The binder covers one face and the exposed edge of a β-sheet, along with a neighbouring helix and nearby loops, on a TonB C-terminal domain-containing protein from Avrilella dinanensis.

The target sequence: MRMIFAFLLLILSTDVSAQQDSVYVQTEVIVPETVTDSVDVPIRTNARFDKGLRAFRNYIAENFNFHNVNIEELNLDPQQAYYTVYLLFDIDENGNPQNFKPVNSTKENSVYKEAVRVVKSSRWVPATQNGKPISQTFSVPVSVYVEDLLGK

The starting design, a 74-residue minibinder: NKEEEIIELLEIFIEAFEKFMKEHGFDDDDDLDDYAFIIDKDDDDLEISPYDDDDGFVFTFYSNDGKTAFYYSQ

A model of the two together, with the target as the first chain:
């Protein structure tokens, strides 16, 4: 007798709606079905930093140079634990990071520029669609401790 | 123009996501920067998905008819 894996899909919608057209959060548990149709859905793999996101986070931390940061431009809140910038960039068909933009209304400051420098030096396995390399767009956080920015 | 719209929607999504993470206790040092988002833009749709290279929860964020929504699962 073949065992069939069944996941329970629990769809729990919580609308955090202050206004129409706002972003809302939904919580759901996906019940995987073992039955798969052969619909013409493209087979896609995501771009990947070697050994995954934790390795990427460690790569950034190991290569981030605080000497490249001008703290005077950051308007730091000393009570804040972390200063975070978000990057928006492509991993191209060759696995190279390209086309960097800041996110979160974060200005192009020296933390952002140092994060870009480090990420730009990274190498990725490119995304694929039906076995062919494709460009894929990412947004990632880069956080630094405010204590470290303030010089210890 | 569309790039500016993408960035604005992404900012809104990130604010909501960070609030969600904090409310559910996913904001400790072990979870710091332990995520990324995949951005998929079609003609009329914007989808923001959590990058997930492990088992866990996945958010799917998309813009439909100029509105925004996202979903996650665990």
């Amino acid at each position: 007798m073949r065992m069939i894996f069944a996941f329970l899909l629990l769809i729990l919608s919580t609308d955090v709606s202050a206004q129409q057209d706002s972003v809302y959060v939904q919580t759901e548990v996906i019940v995987p079905e073992t039955v798969t149709d052969s619909v013409d859905v493209p087979i896609r793999t995501n771009a990947r930093f070697d050994k995954g996101l934790r390795a990427f986070r460690n790569y950034i931390a190991e290569n981030f140079n605080f000497h490249n940061v001008n703290i005077e431009e950051l308007n730091l809140d000393p009570q804040q634990a972390y200063y975070t910038v978000y990057l928006l960039f492509d991993i191209d068909e060759n696995g190279n990071p390209q086309n960097f933009k800041p996110v979160n209304s974060t200005k192009e400051n020296s933390v952002y520029k140092e994060a870009v420098r480090v990420v730009k030096s990274s190498r990725w396995v490119p995304a694929t669609q039906n076995g062919k390399p494709i460009s894929q767009t990412f947004s990632v956080p880069v956080s630094v401790y405010v204590e470290d920015l303030l010089g210890k | 123009n569309k790039e500016e719209e993408i960035i604005e929607l992404l900012e809104i999504f990130i604010e909501a996501f960070e609030k969600f993470m904090k409310e559910h206790g996913f904001d400790d040092d072990d979870d710091l920067d332990d995520y990324a988002f995949i951005i998929d833009k079609d003609d009329d749709d914007l989808e923001i998905s959590p990058y997930d290279d492990d088992d866990g929860f996945v958010f799917t964020f998309y813009s439909n008819d100029g509105k925004t929504a996202f979903y996650y699962s665990q």

The binder's first helix lies across target Y86 and V103, and its second sits near target R57 and S143. Its first strand pairs with the target backbone at T137 and S139, while its fourth approaches the target's N-terminal region.

Every structure here comes from a model, and every effect on binding is computed from those structures rather than measured. Each design is made from, and compared with, the best one so far, which we call the template.

Q: What happens with F37Q in the binder's first strand and S73D in its fourth?

A: The design ranks far lower. In the template, F37 makes a backbone hydrogen bond with target S139, while S73 has no stable partner. The mutant cannot be placed reliably on the target. Glutamine could offer the same backbone bond, so the missing ring may matter, but the two mutations are not separated.

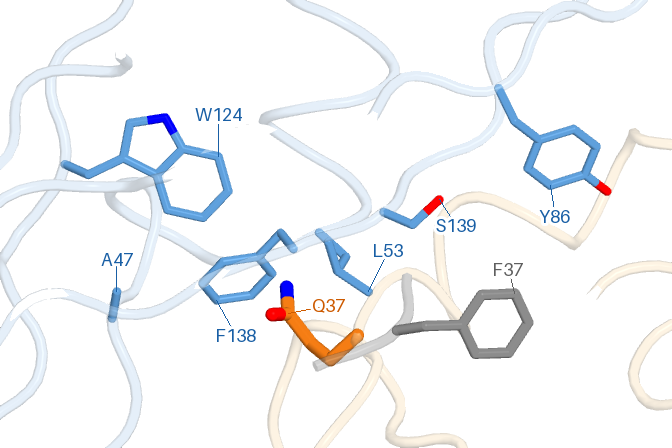
F37Q overlaid on the template's pose near target F138 and S139, with the old side chain gray, the new one orange and target residues blue. The close-ups each come from a single predicted structure, whose polar contacts are dashed; some don't hold up in repeat predictions, and the text doesn't count them.

Q: How about A36L, in the loop before the first strand, with Y72V in the fourth strand?

A: This pair is predicted to boost binding and becomes the template. Alanine touches target L53 and V140; leucine keeps both and reaches W124 and F138, plausibly filling a hydrophobic hollow more completely. Position 72 has no lasting contact either way. The binder also shifts, bringing its I6 and I7 against target L88 and taking its D29 and L32 off target Y82, so leucine cannot take sole credit.

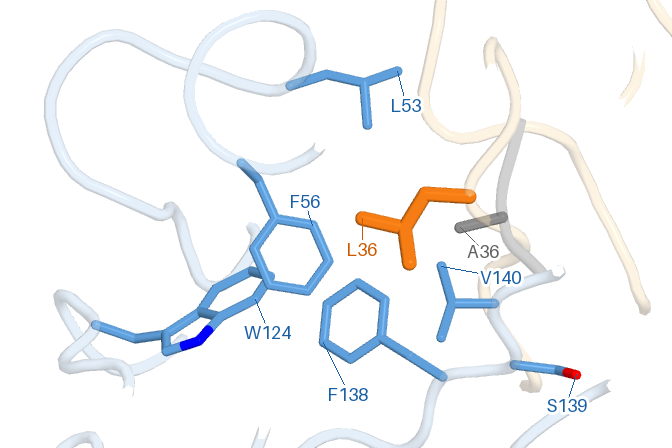
A36L among target L53, F56, W124, F138 and V140.

Q: What do D33N in the second helix and F70M in the fourth strand do?

A: They are expected to help, and both join the template. D33 forms a salt bridge with target R57. In a shifted pose, neutral asparagine hydrogen-bonds to both R57 and the backbone of target S143, perhaps because an amide can donate hydrogen bonds as well as accept them. Position 70 trades faint contact with target L8 and L9 for faint contact with Y24. Neither mutation is tested alone.

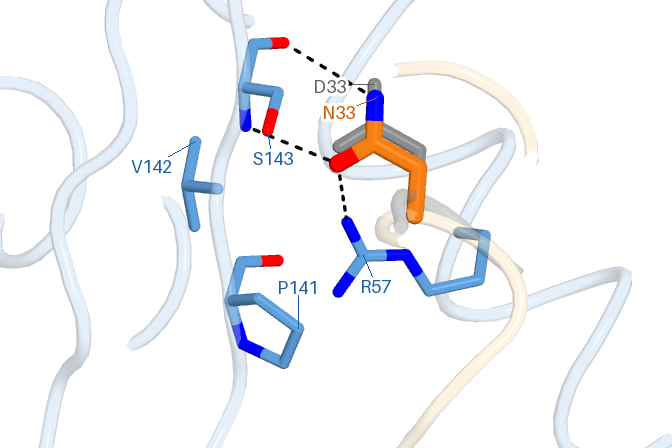
D33N beside target R57, P141, V142 and S143.

Q: Suppose we make only T68Y, in the fourth strand?

A: It is predicted to be very harmful, and we keep threonine. Neither side chain engages the target consistently. The pose moves and binder L36 loses target F56, but the contacts offer no clear explanation for so large a drop.

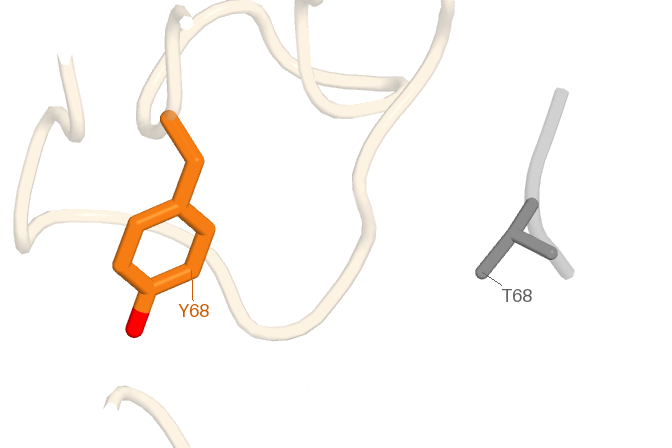
T68Y, with the old binder overlaid on the new pose and no target residue near enough to draw.

Q: Back in the loop, what does L36N do?

A: The design is predicted to bind far more weakly. Leucine nestles among target L53, F56, W124, F138 and V140, whereas asparagine leaves the binder without a dependable pose. The two are similar in size, so the likely problem is putting a polar amide into an oily pocket. Leucine stays.

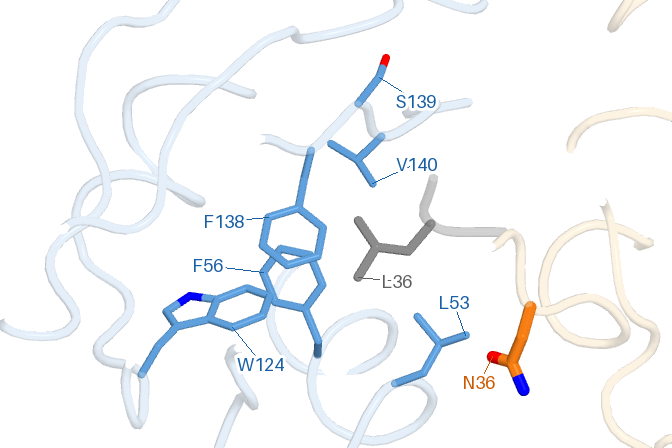
L36N overlaid on the template's pose among target L53, F56, W124, F138 and V140.

Q: And Q74E, at the binder's C-terminus?

A: It is predicted to be harmless, with no real gain, so the template stands. Neither residue holds a target contact, which may be why the added charge is tolerated. Binder I7 loses target V103 at no apparent cost.

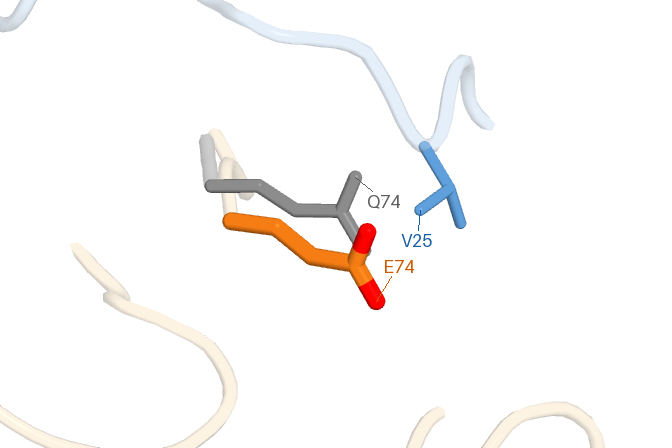
Q74E near target V25, with the old binder overlaid on the new pose.

Q: What would you expect from I14E in the first helix and N33S in the second?

A: They are expected to hurt badly and are dropped. I14 rests on target Y86 and V103, and N33 links target R57 and S143. No convincing complex emerges after the change. Glutamate would put charge on a hydrophobic patch, and serine may be too short to span both partners; either could be responsible.

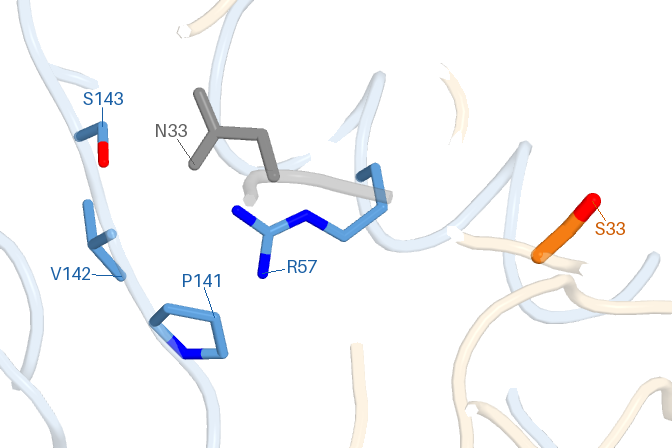
N33S overlaid on the template's pose near target R57 and S143.

Q: How do the loop neighbours Y35V and L36I fare?

A: They rank far below the template. Position 35 only grazes the target before and after. Isoleucine at 36 keeps target L53, F56 and V140 but loses W124 and F138. As the binder shifts, its first helix gives up contacts with target Y86, L88 and V103 and gains others with N104. The pocket may prefer leucine's shape, though two adjacent β-branched residues could also distort the loop.

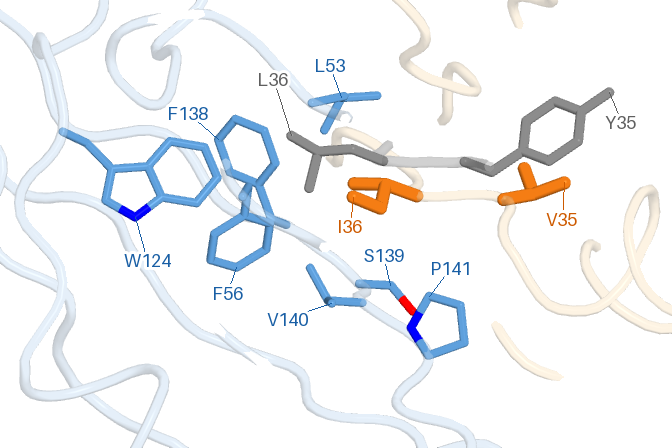
Y35V and L36I with target L53, W124, F138, V140 and P141.

Q: What about D28Y, just before the second helix, and D34A within it?

A: The pair is predicted to diminish binding sharply, so both aspartates stay. D28 merely brushes target Y82, as D34 does target L53, yet the mutant's placement is uncertain. Such light contacts do not explain the result.

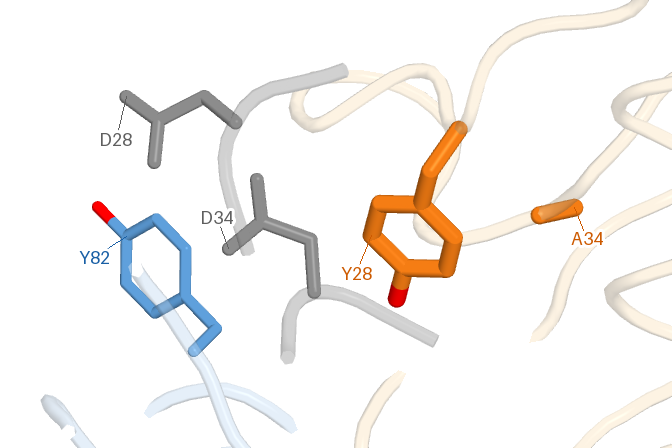
D28Y and D34A overlaid on the template's pose, with target Y82.

Q: What does F37Y do on its own in the first strand?

A: It ranks far lower and is set aside. F37 pairs with the backbone of target S139 and leans against P141; with tyrosine, no trustworthy pose is found. The only addition is a hydroxyl, suggesting that this site lacks room or a partner for a polar group. That also fits the earlier design containing F37Q.

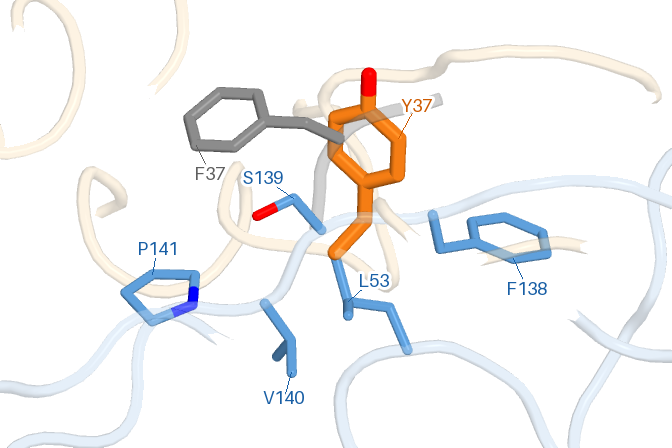
F37Y overlaid on the template's pose beside target S139 and P141.

Q: Now take E18H in the first helix with Q74M at the terminus. Which way does it go?

A: It is predicted to be strongly harmful, and the template holds. Histidine, like glutamate, touches and hydrogen-bonds to target Y86, and position 74 remains unengaged. But the pose shifts: despite small gains elsewhere, binder I6 loses target L88 and binder I14 loses target V103. A less well seated first helix is one possible cause.

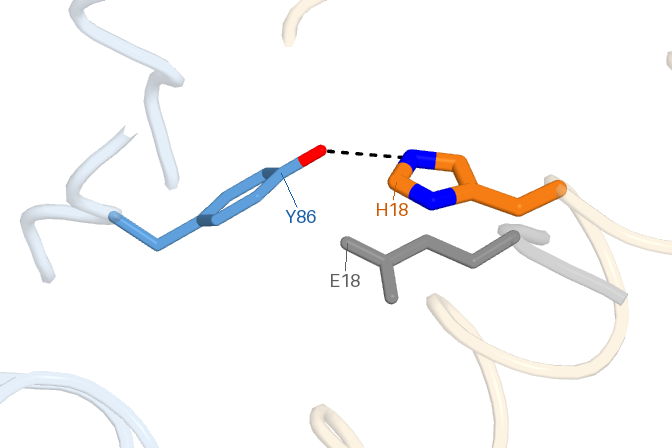
E18H next to target Y86.

Q: What follows from D30P in the second helix and D40S in the first strand?

A: Binding is predicted to be much weaker, and neither is kept. D30 only skims target Y82, but D40 forms a salt bridge with target R44. The mutant has no well-defined pose. Serine cannot replace that charge pairing, although proline's backbone restriction might also contribute.

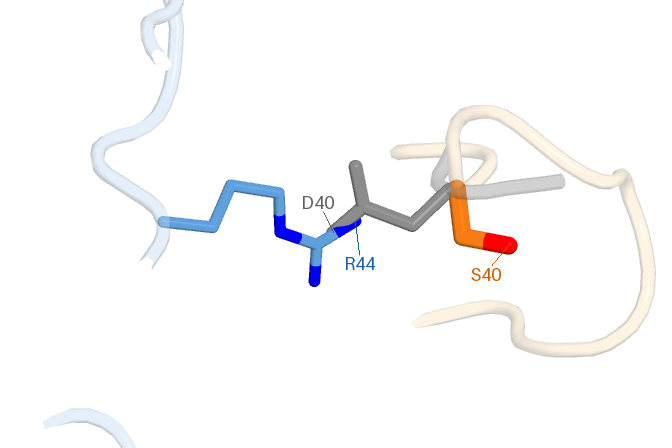
D40S next to target R44.

Q: How does the first helix respond to L10I with E18W?

A: The design ranks far lower. L10 sits against target V103 and S139, and E18 hydrogen-bonds to target Y86; afterwards the binder cannot be positioned with confidence. Isoleucine branches closer to the backbone and tryptophan is much bulkier than glutamate, so either might spoil the fit.

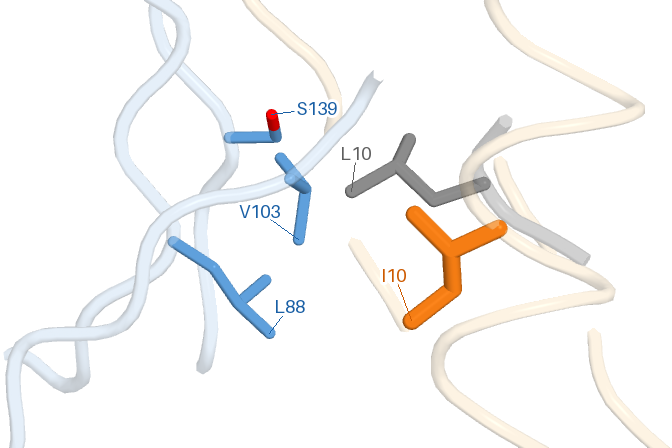
L10I with target L88, V103 and S139.

Q: What about D29P, at the start of the second helix?

A: This design is predicted to bind more tightly and becomes the template. Aspartate contacts target Y82 and S143; proline keeps these and adds V144 and Y145. Binder D28 settles against target Y82, and binder D30 gains a hydrogen bond to target Y145, although the contacts of binder I7 with V103 and binder L36 with F56 lapse. Proline often suits a helix's first turn, and its nonpolar ring probably fits this partly aromatic surface.

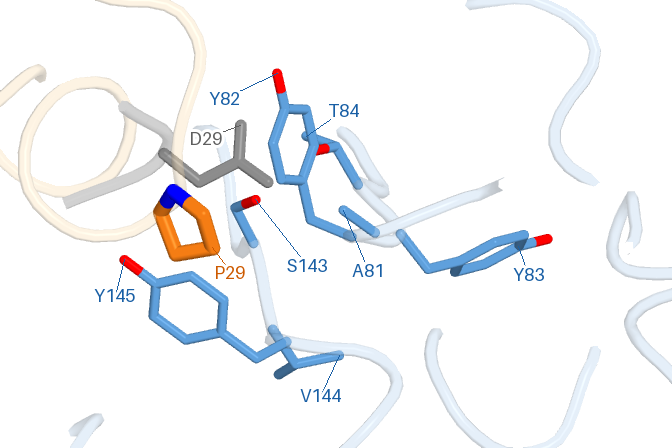
D29P beside target Y82, S143, V144 and Y145.

Q: In the fourth strand, what do T68I and M70F do together?

A: They rank about level with the template and are not adopted. Position 68 swaps one set of glancing contacts for another, while position 70 leaves target V25 and just reaches I11. The pose shifts and neighbouring contacts go too, suggesting that the precise arrangement here matters little.

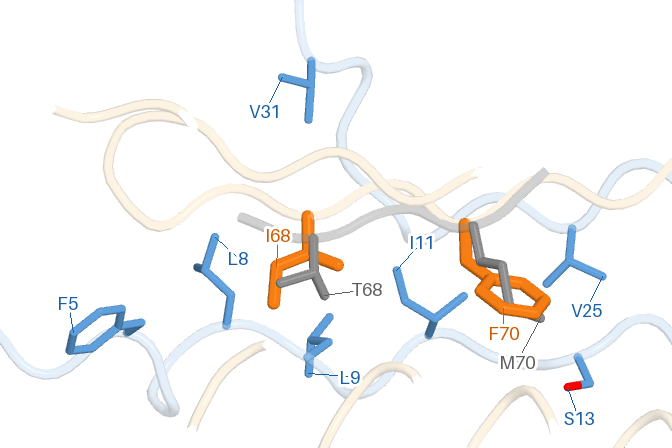
T68I and M70F near target L8, L9, I11 and V25, with the old binder overlaid on the new pose.

Q: What does E18F do alone in the first helix?

A: It is expected to hurt greatly, so glutamate stays. E18 lies against target Y86 and hydrogen-bonds to it; phenylalanine cannot make that bond and hardly meets the tyrosine. Contacts with target L88, S139 and Y145 also fall away elsewhere. Since the E18H design retains a bond and still ranks far lower, glutamate's charge or slender shape may count as well.

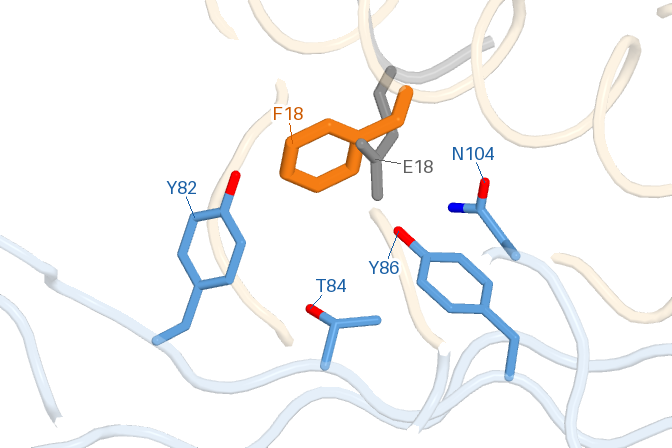
E18F with target Y82, T84, Y86 and N104.

Q: Consider F17V in the first helix and I38L in the first strand. What results?

A: The pair is predicted to diminish binding severely and is discarded. F17 contacts target Y86 and I38 contacts target F138, but the mutant yields no reliable complex. Valine has less reach than phenylalanine, and leucine favors strands less than isoleucine does; we cannot tell which matters.

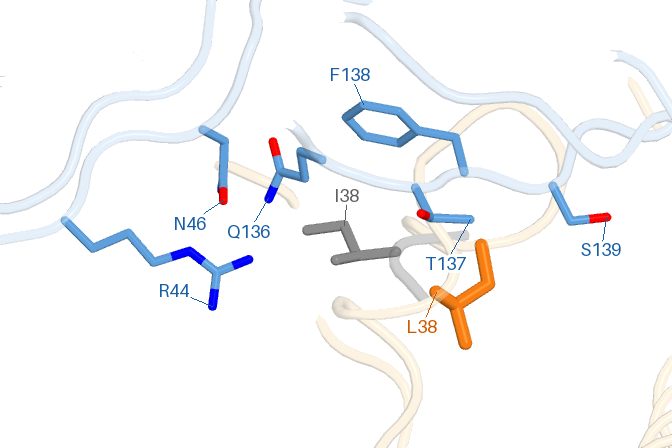
I38L overlaid on the template's pose near target N46, Q136 and F138.

Q: What if F37Y in the first strand comes with K67E in the fourth?

A: The design ranks far lower, leaving the template unchanged. F37 engages target S139 and P141, and K67 touches target V16; the mutant's pose is unresolved. F37Y alone has a similar effect on an earlier template, so it may suffice here. The charge reversal brings no rescue.

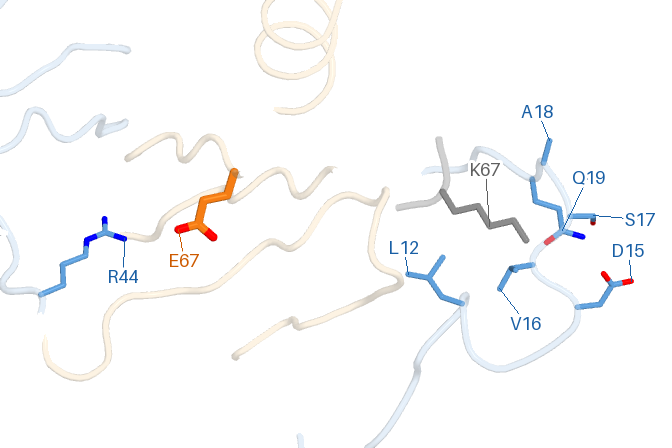
K67E overlaid on the template's pose near target D15, V16 and R44.

The best design carries D29P, D33N, A36L, F70M and Y72V. It ranks far above the start, and its interface is predicted with confidence.

Its sequence: NKEEEIIELLEIFIEAFEKFMKEHGFDDPDDLNDYLFIIDKDDDDLEISPYDDDDGFVFTFYSNDGKTAMYVSQ

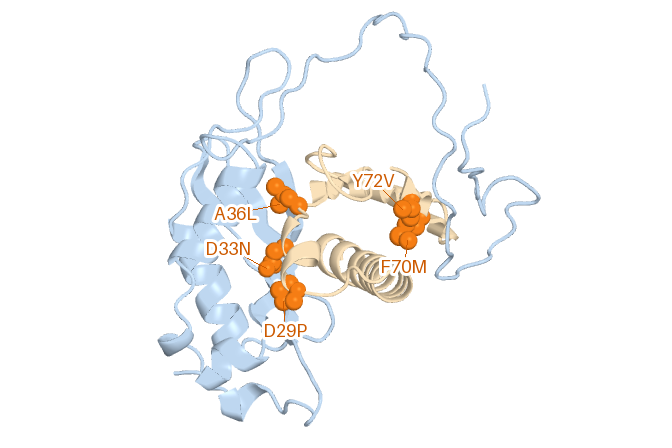
The final complex, with the target pale blue, the binder pale orange and side chains that differ from the start as orange spheres.

So what does this target want from a binder? The predictions favor a strand in which binder F37 and I39 pair with the backbone of target S139 and T137, preceded by a leucine at 36 that fits among target L53, F138 and V140. They favor proline at 29 against target Y82 and S143 to Y145, and glutamate at 18 beside target Y86. Single mutations support the choices at 18, 29, 36 and 37.

With less certainty, because the mutations come in pairs, they favor a hydrophobic helix face of L10, I14 and F17 over target Y86 and V103, asparagine at 33 for the backbone of target S143, isoleucine at 38 on target F138, and an acid at 40 opposite target R44. Binder positions 70 and 74 appear more forgiving. The predictions argue against a polar residue at 36, tyrosine at 37 or 68, and aromatic rings at 18, and they call for caution even with leucine and isoleucine swaps at the heart of the interface.